Researcher: A methionine sits among leucines and isoleucines at this site on an Actinomycetes transcriptional regulator. Our binder is a nanobody, numbered sequentially rather than by an antibody scheme.

Target: MSITFQPSDLFEGELDKSLLGPPLADVIGKEIPTRMAIPFTSDDSRILSGVWEADPGLSRWEFLERGEAIHVLEGRMVVTEDGGEPVSVEAGTSAIFPIGWQGTWEIHERIRKFFVIFTR

Starting nanobody: QVQLQESGGGLVQAGGSLRLSCAASGSETSFEGMGWYRQAPGKQREFVAISAGRNNYYAGSVKGRFTISRDNAKNTVYLQMNSLEPEDTAVYYCNVYYLLRNYWGQGTQVTVSA

This is the structural model for those sequences.
Amino acid sequence: MSITFQPSDLFEGELDKSLLGPPLADVIGKEIPTRMAIPFTSDDSRILSGVWEADPGLSRWEFLERGEAIHVLEGRMVVTEDGGEPVSVEAGTSAIFPIGWQGTWEIHERIRKFFVIFTR
Amino acid sequence: QVQLQESGGGLVQAGGSLRLSCAASGSETSFEGMGWYRQAPGKQREFVAISAGRNNYYAGSVKGRFTISRDNAKNTVYLQMNSLEPEDTAVYYCNVYYLLRNYWGQGTQVTVSA
């Protein structure tokens, strides 16, 4: 059976609310409120998919055991892999963070994204 | 399925030390975070320490007294608790974080007498 949802239309009160922090990411400077919903988890828990939202701020991400594919619905950020160049990510952008990706996310406008997280 | 086996709790005098350990099994994957929370009677469960990536993180109330360490080959996390105070009395829960989910042990009692 297919699983369907409207990422852009999800009722905000149904999203899990938290602060960004370890072990997901390490926040640099001010706190970053987040919101998330995960309508799909595969039976073996190796694939998750849903919607994530975060307020502006700077954070460090280390995808050591997982990767993530995203499509940005709202907002804008700059992502910079260690040793690499900054990449602009904004509404309409798809991005893939392969397993092993390490770097920073600098959110300039509140991000809302569809995501798929996967592990090897 | 992640299974967590905790050990090392007990009764200790103020100023003393204990070492907690927690072994995770049931998966060959490496975990994103392994750590400890605690819950005193009548209070909410609170963060103590977590080992995540290349870094260790501590609650302010335990920084400098507790040291977290991790043996990735054994999927085991340790909490060395020094200079224990009666306020450290709580059930200590092992916590493993994997793919946006938290897994919890059954808890081990730590009691610090004055």

Modeller: That is target Met36, near the binder's CDR3 loop. All structures and binding changes here are computed, and none is confirmed by measurement.

Researcher: The first candidate makes T29S, E32Q and G33Q in CDR1. Thr29 has no steady partner, Glu32 salt-bridges target Arg66, and Gly33 grazes Pro23. Is predicted binding tighter?

Modeller: No, far weaker, with no reliable pose. Losing the charge pair or crowding position 33 could be responsible.

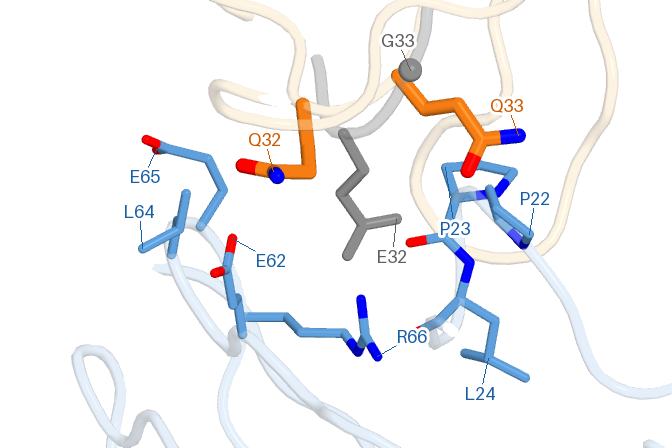
E32Q and G33Q overlaid on the earlier pose near target Pro23 and Arg66, with old side chains gray, new ones orange and target residues blue. Each close-up shows one of several predicted models, with close polar atoms joined by dashes; only those that persist from model to model count as bonds in the text.

Researcher: Next are E28L and R54T. Glu28 has no steady contact; Arg54, in CDR2, pairs with target Glu62 but lies near Arg60. Do the predictions favour these?

Modeller: They do, making this the running best. Thr54 hydrogen-bonds Glu62 through side chain and backbone, plausibly keeping that partner without repelling Arg60. Leu28 brushes target Asp44 and Ser45, and binder Tyr98 gains a hold on Ser45, so credit is shared.

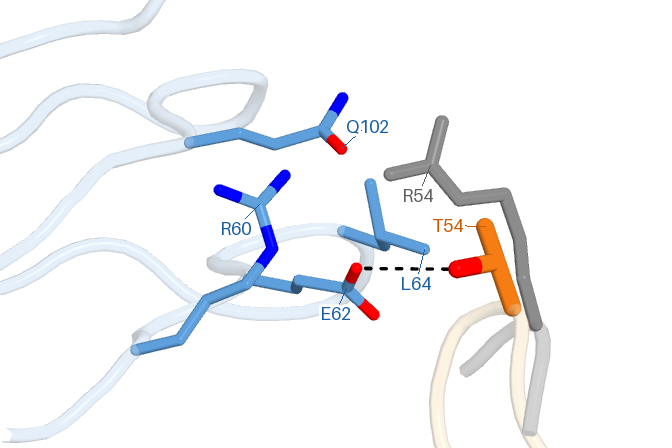
R54T beside target Arg60 and Glu62.

Researcher: Take F31L, T54Y and L99Y. Phe31 grazes target Glu65, Thr54 holds Glu62, and Leu99 nestles against Arg46, Leu48, Arg66, Ile117 and Thr119. Should this outperform the running best?

Modeller: No, it is predicted to underperform badly, without a dependable pose. Either tyrosine may be too bulky.

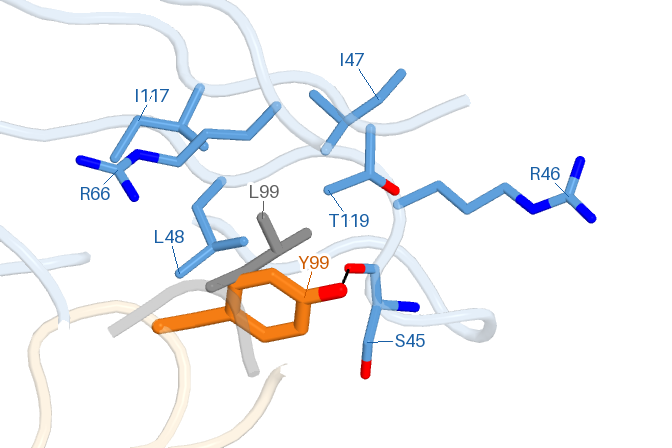
L99Y among target Arg46, Leu48, Arg66 and Thr119.

Researcher: Now N55R and L100Y. Asn55 skims target Glu62; Leu100 lies against Leu24, Met36, Ile38, Leu48, Phe115 and Ile117. True or false: predicted binding stays about equal?

Modeller: False; it improves, and both substitutions carry forward. Arg55 salt-bridges target Asp26, while Tyr100 keeps Leu24, Met36, Ile38 and Ile117. The charge pair and ring together may outweigh the hydrogen bonds that binder Tyr57 and Arg101 lose.

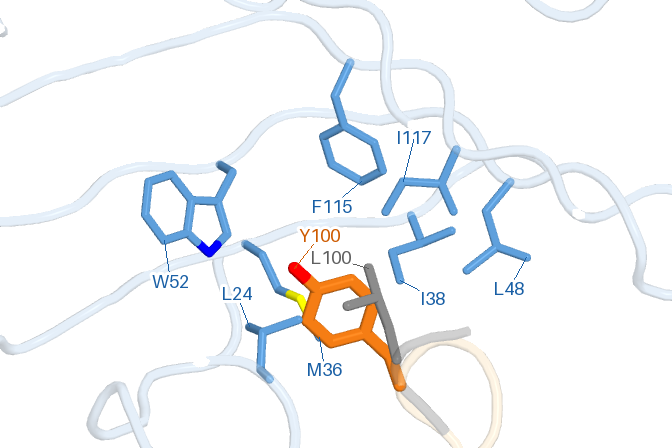
L100Y against target Leu24, Met36, Ile38 and Ile117.

Researcher: With T54R and Y98R, we replace the threonine holding target Glu62 and a tyrosine hydrogen-bonded to Thr119 and the Ser45 backbone. Is binding modelled as tighter?

Modeller: No, much weaker. Arg54 finds no steady partner, and Arg98 lies near the positive target Arg46. Losing the Glu62 bonds is one likely cost.

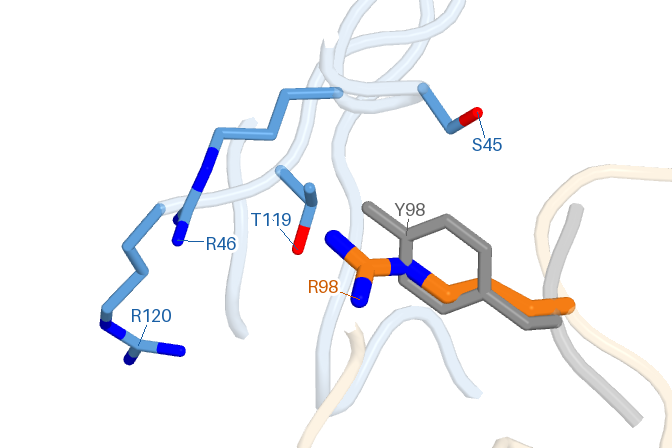
Y98R near target Ser45, Arg46 and Thr119.

Researcher: Consider E32Y, G53P and Y100R. Glu32 pairs with target Arg66, Gly53 skims Glu62 and Leu64, and Tyr100 covers the Met36 patch. Favourable or unfavourable?

Modeller: Strongly unfavourable, by prediction. The pose shifts, Tyr32 lacks a partner, and Pro53 meets target Glu65. Arg100 pairs with Glu68 but brings positive charge near Arg66 and onto a greasy surface, probably a poor trade.

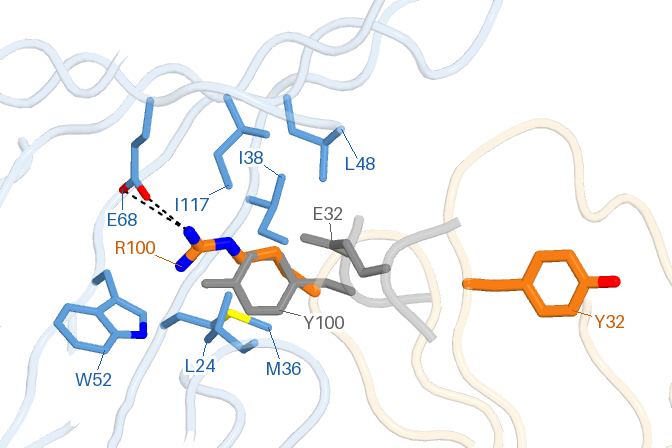
Y100R and E32Y, with target Met36, Ile38 and Glu68.

Researcher: G33E and Y97F both alter residues touching target Pro23, the glycine only faintly. Is this expected to outperform the running best?

Modeller: No, it falls far short, with no trustworthy pose. Position 33 may lack room for a side chain, though the missing hydroxyl at 97 could also matter.

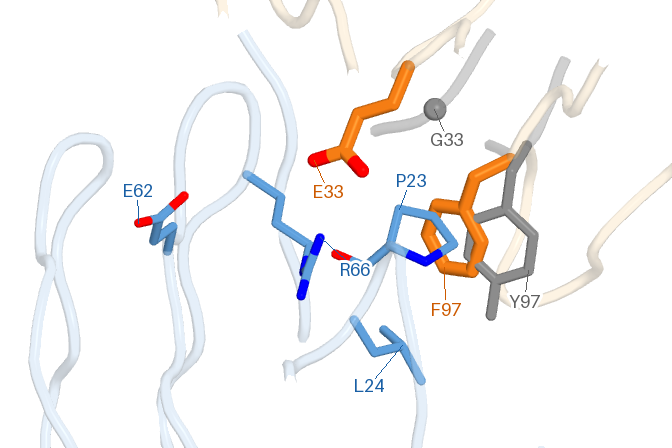
Y97F and G33E near target Pro23 and Leu24.

Researcher: For Y57E and R101S, Tyr57 rests on target Pro22 and Asp26, and Arg101 grazes Thr41. I claim predicted binding is about equal.

Modeller: False; it is far worse, and no clear pose emerges. Glutamate would remove a ring from the proline and could repel Asp26.

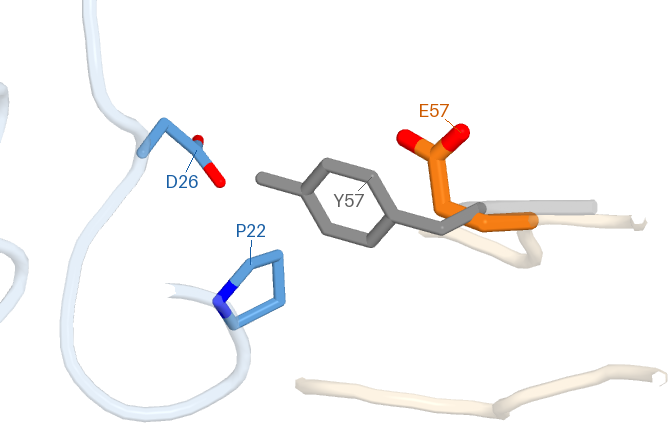
Y57E beside target Pro22 and Asp26.

Researcher: G53Y, Y57S and R101K change that same tyrosine and the light contacts with target Glu62, Leu64 and Thr41. Tighter in the model?

Modeller: No, far weaker, with no settled placement. Serine probably covers Pro22 poorly, and Tyr53 may crowd its neighbours.

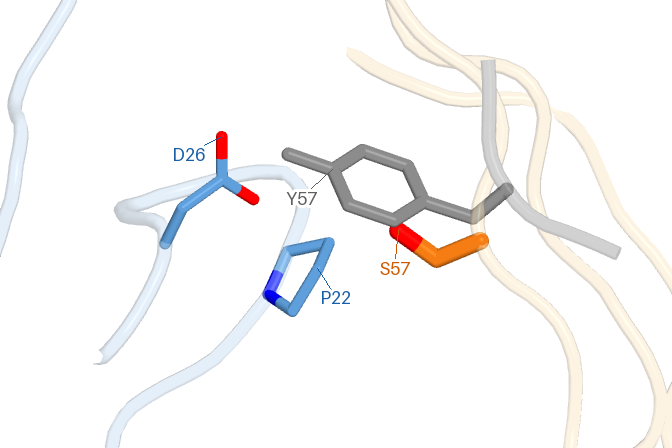
Y57S beside target Pro22 and Asp26.

Researcher: What about G53K and T54R, where glycine skims target Glu62 and Leu64 and threonine bonds to Glu62? Do they favour predicted binding?

Modeller: They disfavour it. Lys53 salt-bridges target Glu65 and Arg54 pairs with Glu62, but Arg54 also approaches Arg60, and binder Leu28 and Tyr98 release Ser45. The new bridges apparently cannot cover those costs.

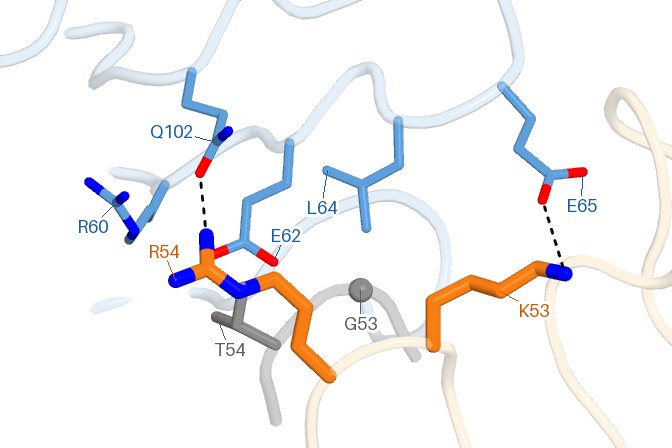
T54R and G53K near target Arg60, Glu62 and Glu65.

Researcher: Next, Y98F and L99K. Tyr98 bonds to target Ser45 and Thr119; Leu99 contacts Arg46, Leu48, Arg66 and Thr119. Does this outperform the running best?

Modeller: No, the prediction is much worse and the pose uncertain. Phenylalanine lacks the hydroxyl, and lysine would put positive charge between target arginines.

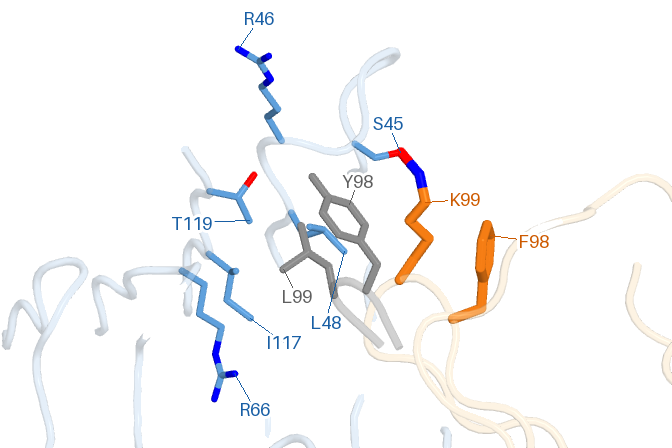
L99K and Y98F near target Ser45, Arg46 and Arg66.

Researcher: R55D, Y57R and L99D replace the partners of target Asp26, Pro22 and Leu48. True or false: modelled binding is about equal?

Modeller: False; it is far worse, with no credible pose. Asp55 could repel Asp26. Leu99 may be needed for its hydrophobic shape, since candidates with either charge there fare poorly.

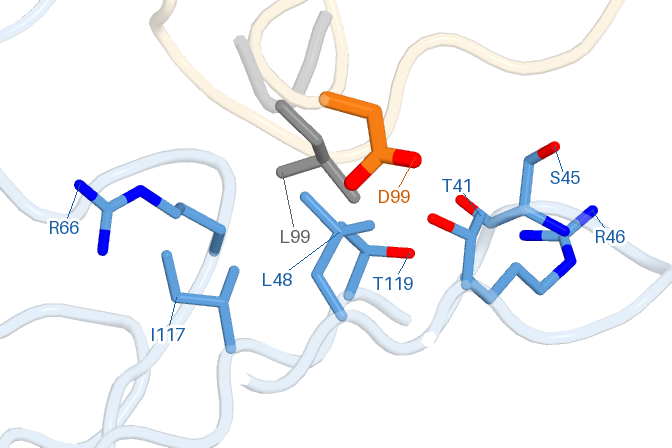
L99D overlaid on the earlier pose near target Arg46, Leu48 and Arg66.

Researcher: In F31L and R55K, Phe31 only brushes target Glu65, while Arg55 salt-bridges Asp26. Is tighter binding expected?

Modeller: No, far weaker, and the pose is unresolved. The contacts don't explain this, since lysine keeps the charge. Phe31 might support its own loop.

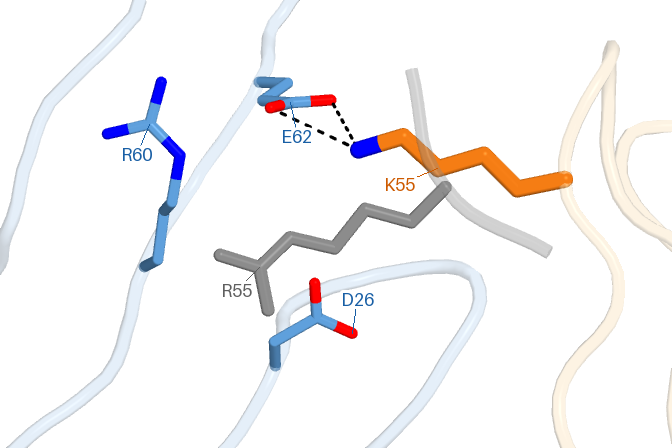
R55K near target Asp26 and Glu62.

Researcher: T54R and R55N restore the starting residues at the positions holding target Glu62 and Asp26. Do the predictions favour that?

Modeller: They strongly disfavour it. Arg54 pairs with Glu62 but again sits near Arg60, and Asn55 has no steady partner. Arginine seems better placed at 55 than at 54.

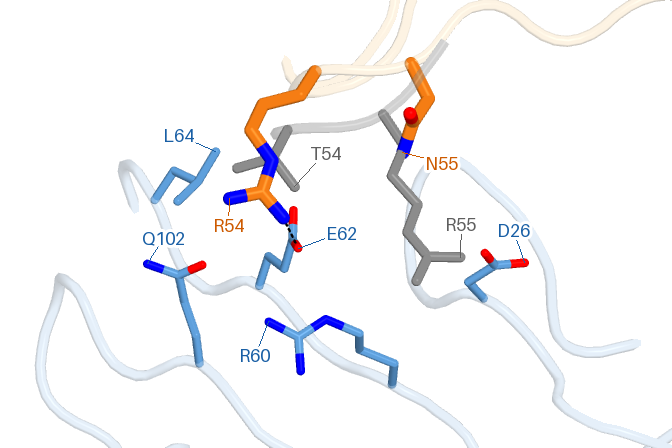
T54R and R55N near target Asp26, Arg60 and Glu62.

Researcher: Y98N and Y100N replace the rings on target Ser45 and Thr119 and on the Met36 patch. Does this candidate outperform the running best?

Modeller: No, it is predicted to underperform greatly. Asn98 merely grazes Ser45. Asn100 hydrogen-bonds target Arg66 but loses Leu24 and Ile117, suggesting it is too small and polar.

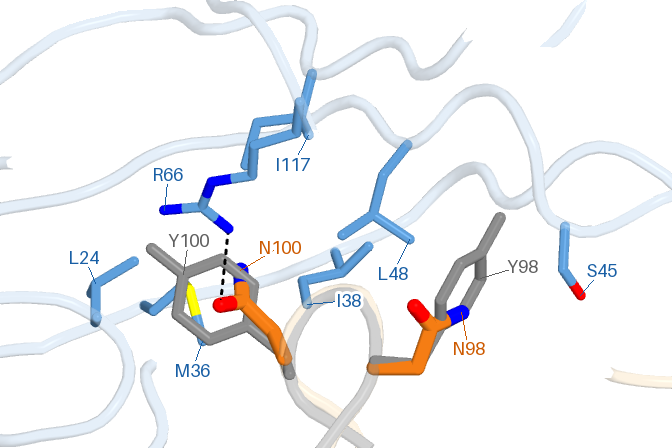
Y100N and Y98N near target Met36, Ser45 and Arg66.

Researcher: Now L28K and Y57A. Leu28 leans on target Ser45, and Tyr57 on Pro22 and Asp26. True or false: predicted binding is about equal?

Modeller: False; it is far worse, with no convincing pose. Alanine likely leaves Pro22 uncovered, though Lys28 may contribute.

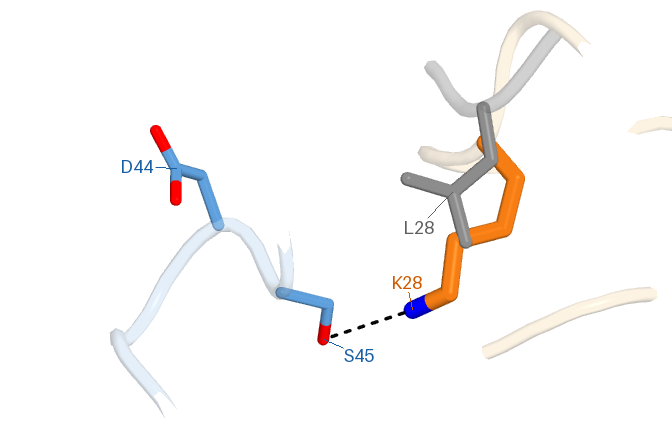
L28K near target Asp44 and Ser45.

Researcher: Take S30G, Y57H and Y98R. Ser30 brushes target Glu65, Thr119 and Arg120; Tyr57 rests on Pro22 and Asp26; Tyr98 bonds to Ser45 and Thr119. Is modelled binding tighter?

Modeller: Yes, and this becomes the running best. His57 keeps a ring on Pro22 and hydrogen-bonds Asp26, plausibly suiting both. Arg98 bonds to the Ser45 backbone, and Gly30 grazes Glu65. No substitution gets sole credit, but Arg98 is evidently tolerable, which points suspicion at T54R in their earlier pairing.

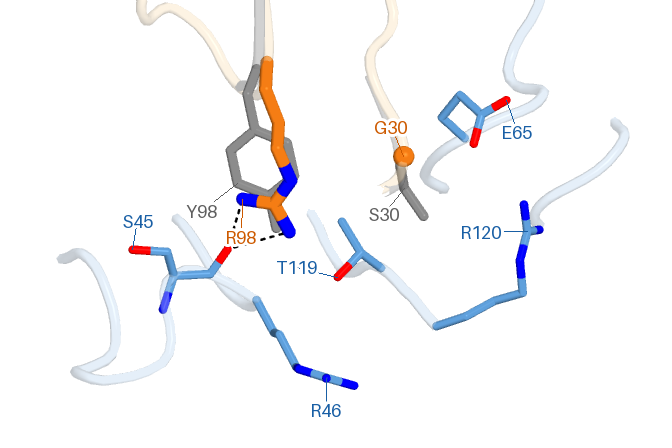
Y98R and S30G near target Ser45, Glu65 and Thr119.

Researcher: With F31G and L99H, the old residues skim target Glu65 and sit against Leu48, Arg66 and Thr119, respectively. Favourable or not?

Modeller: Predicted to be very unfavourable, with no reliable pose. Glycine may loosen CDR1, and histidine may fit leucine's niche poorly.

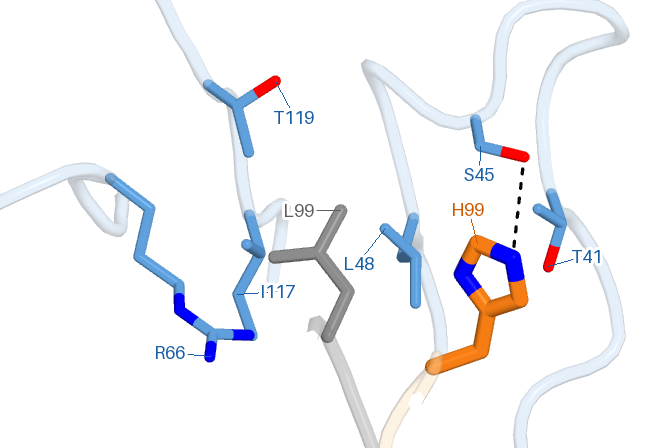
L99H near target Leu48, Arg66 and Thr119.

Researcher: G30Y and Y100S replace the glycine grazing target Glu65 and the tyrosine on Leu24, Met36, Ile38 and Ile117. Does this outperform the running best?

Modeller: No, it is predicted to be far worse. Tyr30 gains packing on target Glu65 and Arg120, but Ser100 keeps only Met36, probably leaving the hydrophobic patch underfilled.

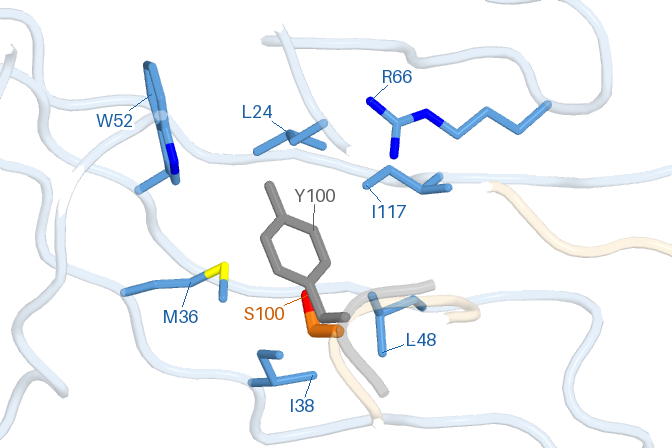
Y100S near target Leu24, Met36, Ile38 and Ile117.

Researcher: Which design is best overall?

Modeller: The one carrying E28L, S30G, R54T, N55R, Y57H, Y98R and L100Y. It is predicted to bind far better than the start, with a confidently modelled interface.

Final nanobody: QVQLQESGGGLVQAGGSLRLSCAASGSLTGFEGMGWYRQAPGKQREFVAISAGTRNHYAGSVKGRFTISRDNAKNTVYLQMNSLEPEDTAVYYCNVYRLYRNYWGQGTQVTVSA

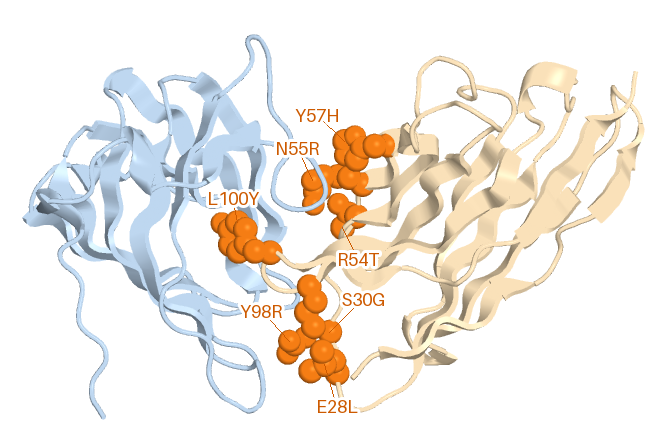
The whole final complex, target pale blue and binder pale orange, with side chains that differ from the start as orange spheres.

Researcher: What does this target want from a binder?

Modeller: The predictions favour a large, mostly hydrophobic side chain at binder position 100 over the Met36 patch, with Leu99 against target Leu48. Target Pro22 suits a ring at 57, ideally one that also bonds to Asp26, while binder Ile50, Ala52 and Tyr97 cover Pro23.

Around that core, they favour binder Glu32 for target Arg66, Thr54 for Glu62, Arg55 for both Asp26 and Glu62, and a residue at 98 that hydrogen-bonds the Ser45 backbone.

They discourage arginine at 54, small or charged residues at 100, and replacing binder Phe31, Gly33, Gly53 or Leu99. Because substitutions always come in groups here, each single-position preference remains an inference.